Minibinder mutants against tRNA 2-thiouridine synthesizing protein A

The target was tRNA 2-thiouridine synthesizing protein A from Thiohalomonas denitrificans.

Target sequence: MVNWIQRMLSRKQEATVLAVPHTVTLPQTGEVTISRTLDCIGAACPRPQLLTMRVLDELEEGEVIELLSDNPATVETLPALMFSQGGTHMATLKRGDHWRIYMRKGVYEVPKKRF

Starting binder: GDAADAFAGILRALAVDLRVFRDVDDDEFRRYRRRTRRFLRRLLRALGDDDDDIRRRFRRLIRSMIRFLRNPPDDDDEERRFYRELRRFERELQ

This is the structural model for those sequences.
């Protein structure tokens, strides 16, 4: 408890984590339950990336993150980050003035040995 | 081929990630580097021991990225050489 309060007070809260589940429909996948929404509008690199890594460590296998960003660098880097950090990029959708990036905990696939 | 294009895309995306994290020095960034090096070593094993020109160049690029994740370059020349080699490799795949 004290450690949580210290972290909240000592870090900028430019990104918000919402833990209320909701459902979205993704291309190719259909309906998906979102376990965490990360509001990274206005956040500069590397904060969205570091927050994503922290949240992935907290999730159970198969849970899905929805990340909101208006930063093209975040949109470019998060799919690749999933390959190395134990997640799976599901979709990136443009919604007006921002992107919504969907990532799932678990299921790492390495491309097959042969080219 | 399609597999080579996928690997090149993965390397390009990770090179962008390395550039984004270059100035971050904390426990989360050190964990990111360690996990990414582990992933890249798995990628080296997945490429196998075939010694064609494409796989040889891929292995070289992956090893360079592992080196940079262990000891990030202090000057921009090493980073620029890595990107030049990556771009040359991508052109040859076309």
């Amino acid at each position: 408890m004290v450690n949580w309060i210290q972290r909240m007070l000592s870090r900028k809260q430019e990104a918000t984590v919402l833990a209320v589940p909701h459902t979205v429909t993704l291309p190719q996948t259909g309906e998906v339950t979102i376990s965490r929404t990360l509001d990274c509008i206005g956040a500069a690199c590397p904060r969205p990336q570091l927050l994503t890594m922290r949240v992935l460590d907290e999730l159970e296998e198969g849970e899905v993150i929805e990340l909101l960003s208006d930063n093209p660098a975040t949109v470019e880097t998060l799919p690749a980050l999933m390959f190395s950090q134990g997640g799976t990029h599901m979709a990136t959708l443009k919604r007006g003035d921002h992107w919504r990036i969907y990532m799932r905990k678990g299921v790492y696939e390495v491309p097959k040995k042969r080219f | 081929g399609d597999a080579a294009d996928a690997f090149a895309g993965i390397l390009r995306a990770l090179a962008v990630d390395l550039r984004v994290f270059r100035d971050v020095d904390d426990d989360e960034f050190r964990r990111y580097r360690r996990r990414t090096r582990r992933f890249l070593r798995r990628l080296l094993r997945a490429l196998g021991d075939d010694d064609d020109d494409i796989r040889r160049r891929f292995r070289r690029l992956i090893r360079s990225m592992i080196r940079f994740l262990r000891n990030p370059p202090d000057d921009d020349d090493e980073e620029r050489r890595f990107y030049r080699e990556l771009r040359r490799f991508e052109r040859e795949l076309q």

All structures and binding effects described here came from computer prediction, not laboratory measurement.

1. The E28K mutant was scored as detrimental to predicted binding. In the baseline, E28 on binder helix 2 formed a salt bridge with target R54. The mutant could not be placed reliably, perhaps because lysine turned that attraction into repulsion.

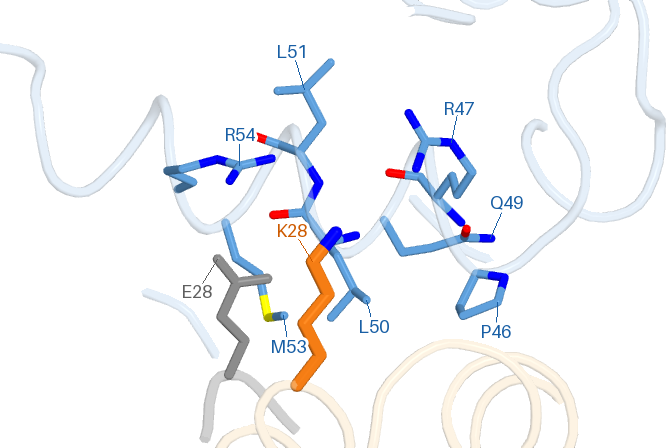
E28K overlaid on the baseline pose near target L50 and R54, with the old side chain gray, the new one orange and target residues blue. Throughout, dashed lines are the polar contacts of just the one model drawn; the text follows the consensus of the predictions, so the two can differ.

2. Next to the baseline, R35I was predicted to bind worse. R35, on helix 2, had paired with target D57 and rested against Q85. Isoleucine lacks both the charge and the reach for that pairing, which may explain why no dependable complex emerged.

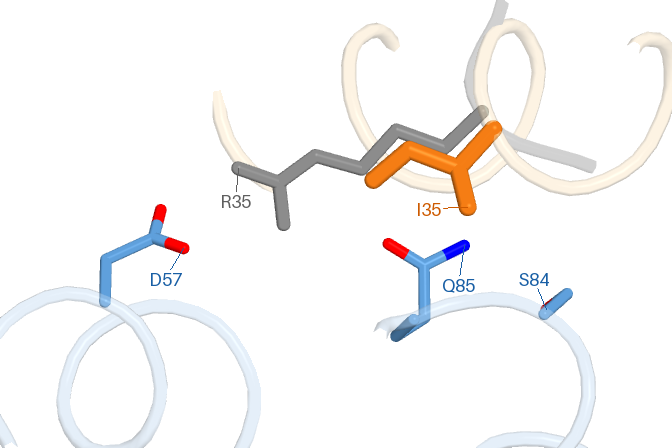
R35I overlaid on the baseline pose beside target D57, S84 and Q85.

3. F21R likely made a poorer binder. The F21 ring on helix 1 had lain against target Q49, L50, M53 and L81. This largely nonpolar patch presumably suited a charged arginine badly, and the mutant's position was uncertain.

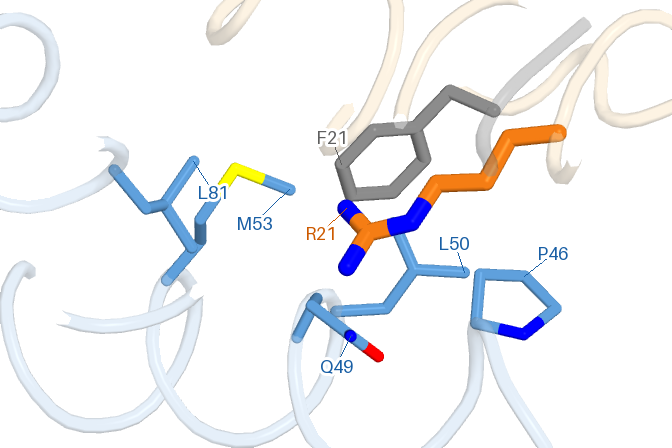
F21R overlaid on the baseline pose among target Q49, L50, M53 and L81.

4. According to the prediction, L14Y/T36L/F39Q held the target less well. Binder L14 had grazed target A80 and S84, T36 had hydrogen-bonded to Q85, and F39 had packed against F83 and S84. Leucine cannot make that hydrogen bond and glutamine is polar, but with no reliable pose and no mutation isolated, the cause stayed open.

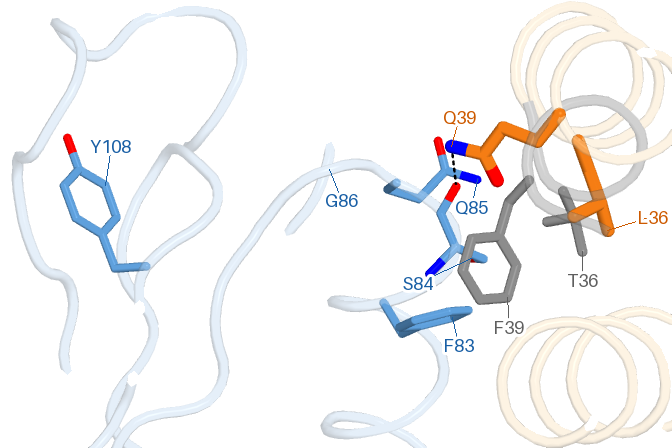
T36L and F39Q near target F83, S84 and Q85.

5. For T36H, the computed verdict was unfavorable. The small threonine on helix 2 had fitted against target S84 while bonding to Q85. A histidine ring may have been too bulky there, though the model settled on no arrangement that could confirm it.

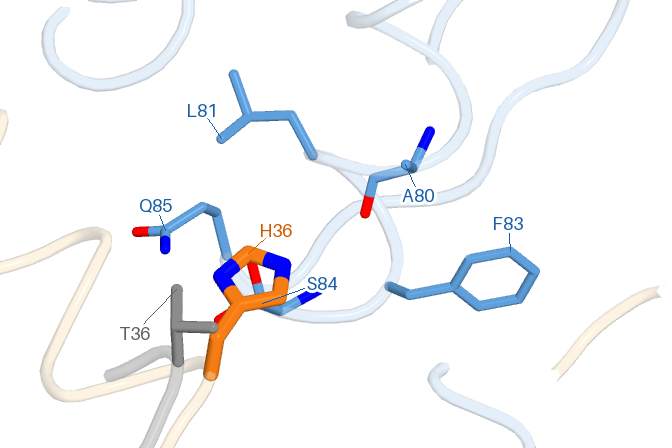
T36H overlaid on the baseline pose beside target S84 and Q85.

6. With F21W/F39L/L43I in the binder, predicted affinity fell. The original residues had covered the target's L50/M53 patch, F83/S84 and V110, respectively, and the mutant docked unconvincingly. All three stayed hydrophobic, suggesting that shape also mattered at one or more of these positions.

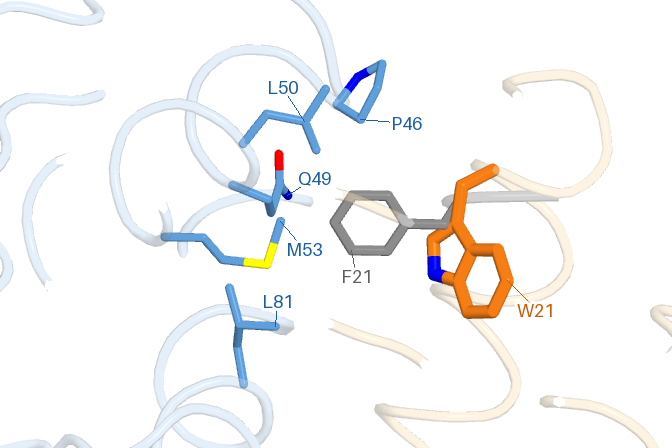
F21W overlaid on the baseline pose near target L50, M53 and L81.

7. A3R/R31Q/Y32D was scored as harmful to predicted binding. Binder A3 had touched target F115, R31 had just reached D57, and Y32 had leaned on L81 and Q85. No trustworthy complex was found. Trading an aromatic ring for an acid beside target L81 was one plausible cause among the three.

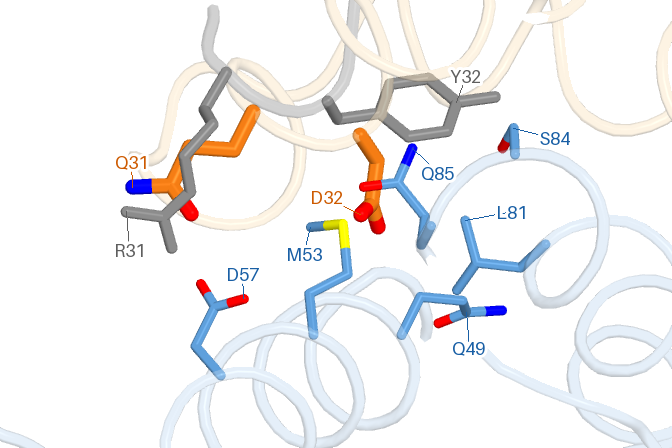
Y32D and R31Q overlaid on the baseline pose near target D57, L81 and Q85.

8. Compared with the baseline, A4L/D26F/F39W was expected to bind worse. Binder A4 had sat against target F115 and F39 against F83 and S84, while the loop residue D26 had no lasting contact. Larger side chains may have crowded the interface, but the pose was too uncertain to say where.

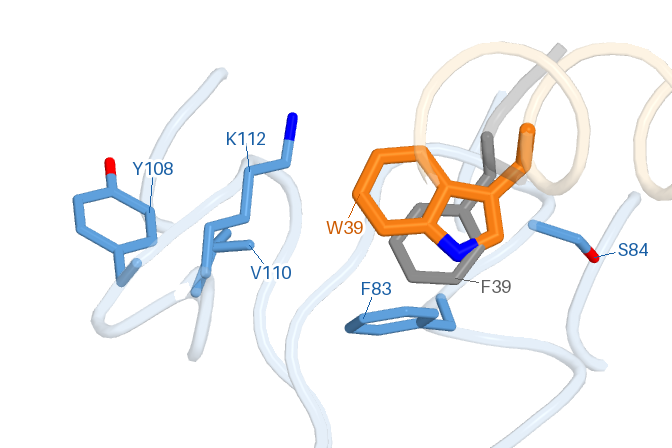
F39W near target F83, S84, Y108 and V110.

9. L86V likely made a better binder, and it became the baseline. Position 86, on binder helix 4, stayed clear of the target as either residue, and binder Y32 lost its packing against target Q85. The contacts did not explain the gain.

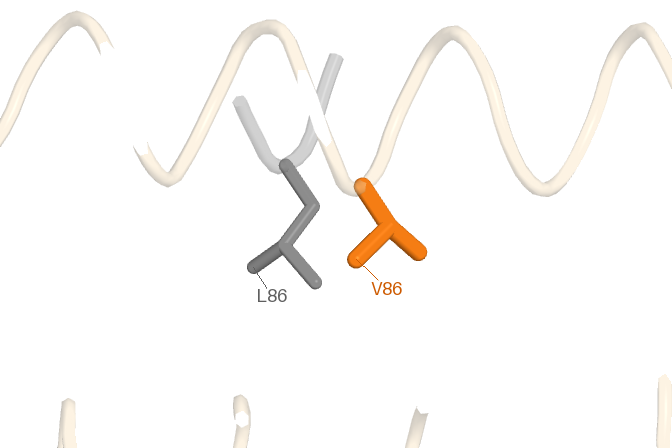
L86V with the old binder overlaid on the new pose and no target residue close enough to draw.

10. The model had I10N weakening the binder's hold. I10, on helix 1, had packed against target F83, and the mutant lacked a credible pose. This particular baseline may have depended on that nonpolar contact.

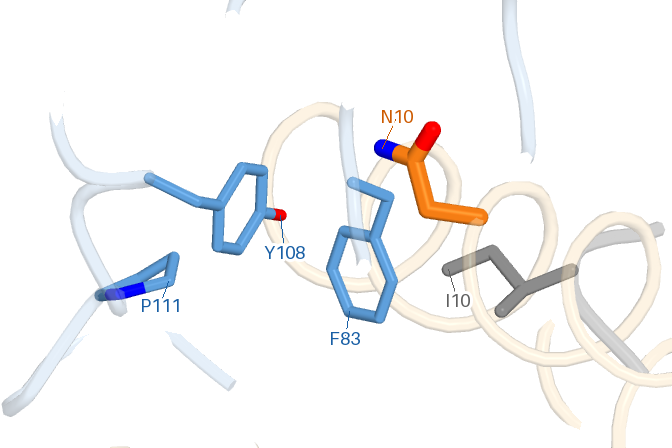
I10N near target F83, Y108 and P111.

11. For R31K, the predicted verdict was favorable, and the mutation was kept. The arginine on helix 2 had only brushed target D57, whereas lysine formed a salt bridge with it and packed against M53. Since the charge was unchanged, the slimmer side chain probably fitted better.

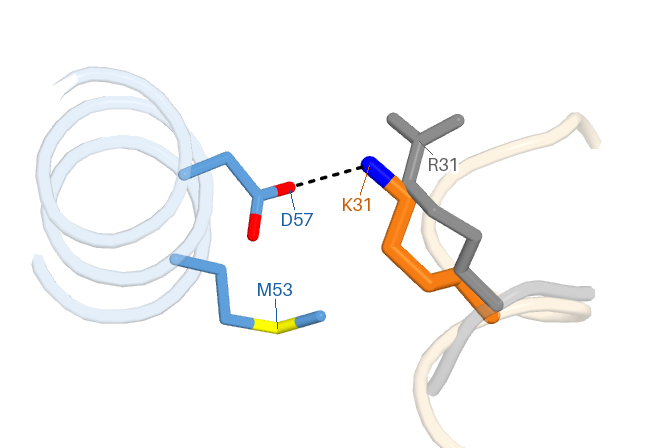
R31K beside target M53 and D57.

12. Introducing A13G/V16L/D17L raised predicted affinity, and all three were carried forward. On helix 1, G13 only skimmed target T77 and A80, where alanine had packed on A80. L16 turned a light touch on E76 and T77 into packing. L17 gave up the aspartate's hydrogen bond to the target L81 backbone but covered T77, A80 and L81. Binder R12 gained a salt bridge to target E76, L14 reached A80, and F21 exchanged L81 for P46, while T36 lost its bond to Q85. Broader nonpolar coverage probably helped, though no single mutation could be credited.

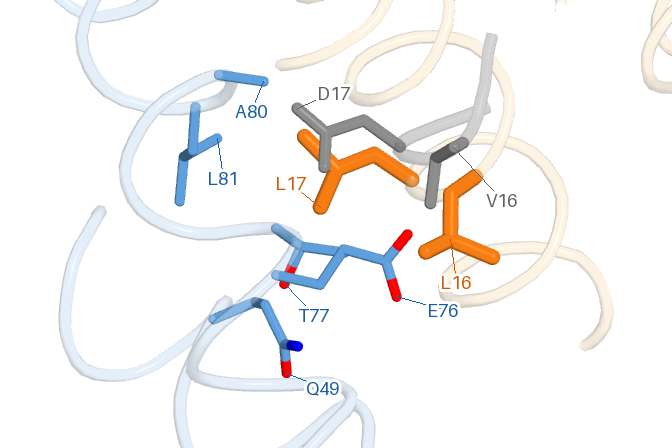
V16L and D17L near target E76, T77, A80 and L81.

13. F39V was scored as beneficial to predicted binding and joined the baseline. The phenylalanine on helix 2 had by now spanned target F83, Y108 and V110. Valine kept only F83, which binder F7 then reached too. The smaller side chain may have let the binder settle around that target ring.

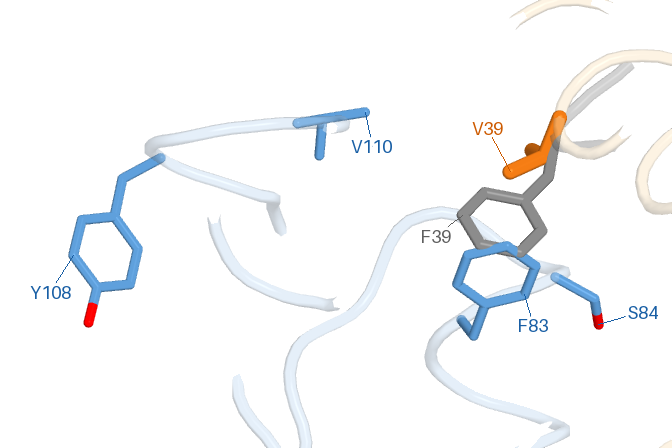
F39V near target F83, Y108 and V110.

14. Against the baseline, R42L was predicted to bind worse. Neither residue at this helix 2 position engaged the target steadily. Elsewhere, binder T36 regained its hydrogen bond to target Q85, R35 lost one to Q85, and F7 left F83. Any effect was apparently indirect.

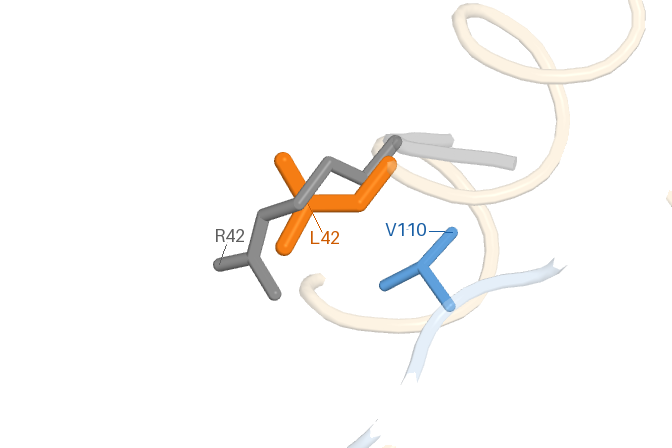
R42L near target V110.

15. V39L likely made a far poorer binder. Leucine added target S84 and Y108 to valine's contact with F83, but binder F7 lost F83. As with phenylalanine, touching more of the target did not pay, suggesting that position 39 needed a compact side chain.

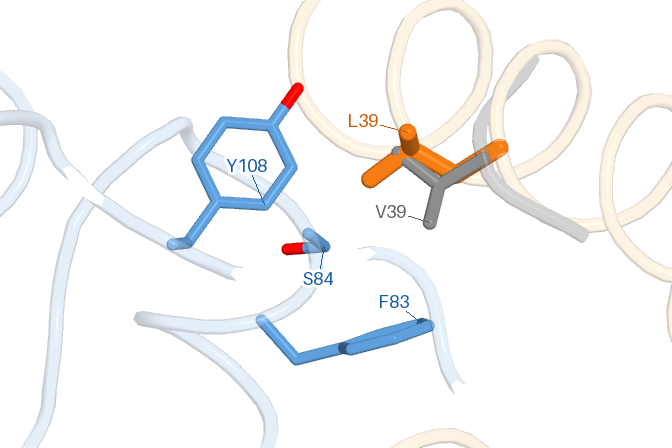
V39L beside target F83, S84 and Y108.

16. According to the prediction, R12K/L40A held the target far less well. Binder K12 hardly reached target E76, the arginine's salt bridge partner, and A40 on helix 2 lost the leucine's packing against F83. Binder F7 also left F83, while Y32 and T36 gained hydrogen bonds to target Q85. This mutant alone could not separate the two mutations.

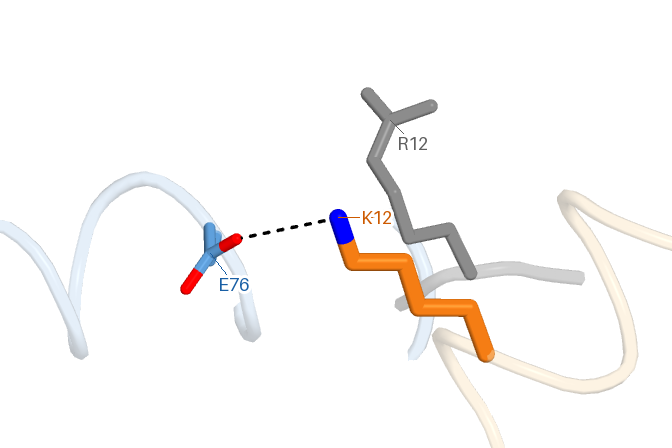
R12K beside target E76.

17. For L40Q, the computed verdict was strongly unfavorable. Glutamine lost the contact with target F83, and the binder shifted. Its F7, L14 and L16 came off target F83, A80 and E76, while A3, I10 and L16 met F115, S84 and Q49. Together with the L40A mutant, this suggested that leucine here helped seat the binder.

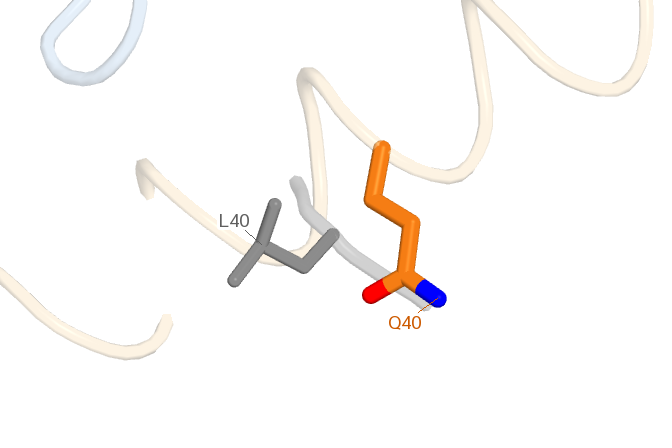
L40Q with the old binder overlaid on the new pose and no target residue close enough to draw.

18. With R12A in the binder, predicted affinity held about level, and the baseline stayed. Alanine lost the salt bridge to target E76, so that pairing seemed dispensable. This pointed to L40A as the likelier cause of the drop in mutant 16.

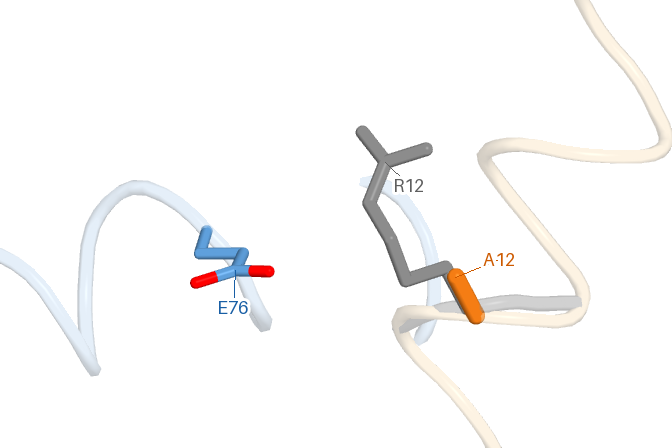
R12A beside target E76.

19. I10N/F29V was scored as beneficial to predicted binding and was adopted. Binder N10 kept the isoleucine's contact with target F83 but not A80. V29, on helix 2, grazed target L50, where phenylalanine had made no steady contact. Binder A6 replaced F7 against F83, E28 packed on R54, and Y32 gained a backbone hydrogen bond to Q85, while V20 lost Q49 and F21 lost M53. I10N alone had fared worse earlier, so either F29V or the intervening mutations may have changed its effect.

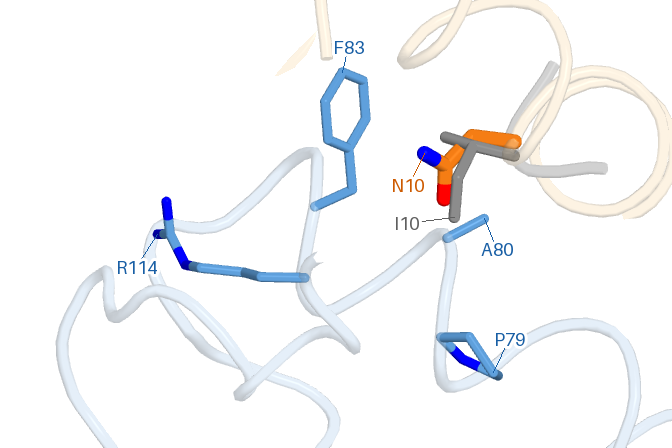
I10N near target P79, A80 and F83.

Mutant 19 was the best design overall. It carried I10N/A13G/V16L/D17L/F29V/R31K/F39V/L86V, had a confidently modelled interface, and was predicted to bind far better than the starting binder.

Final binder: GDAADAFAGNLRGLALLLRVFRDVDDDEVRKYRRRTRRVLRRLLRALGDDDDDIRRRFRRLIRSMIRFLRNPPDDDDEERRFYREVRRFERELQ

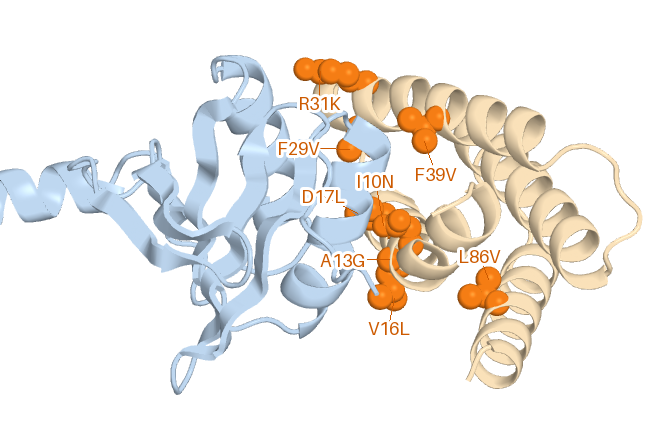
The final complex, with the target pale blue, the binder pale orange and side chains that differ from the start as orange spheres.

The predictions favored a binder whose first two helices surrounded target F83, finally with A6, N10, L14, V39 and L43, and no longer relied on target V110, P111 or F115. Position 39 did best with compact valine. Position 40 did best with leucine, although it was not among the final contacts. Along helix 1, the favored design placed leucines at 16 and 17 against the target's E76 to L81 stretch, with V20 and F21 over the C45 to L50 region.

On helix 2, the predictions favored lysine at 31 and arginine at 35 for target D57, and glutamate at 28 near R54, although it also ended close to the like-charged D57. Y32 covered target M53, L81 and Q85, and a small hydrogen-bonding threonine at 36 suited S84 and Q85. The R12 salt bridge appeared optional. The predictions argued against a positive charge at 21 or 28, loss of charge at 35, bulk at 36 or 39, glutamine or probably alanine at 40, and leucine at 42.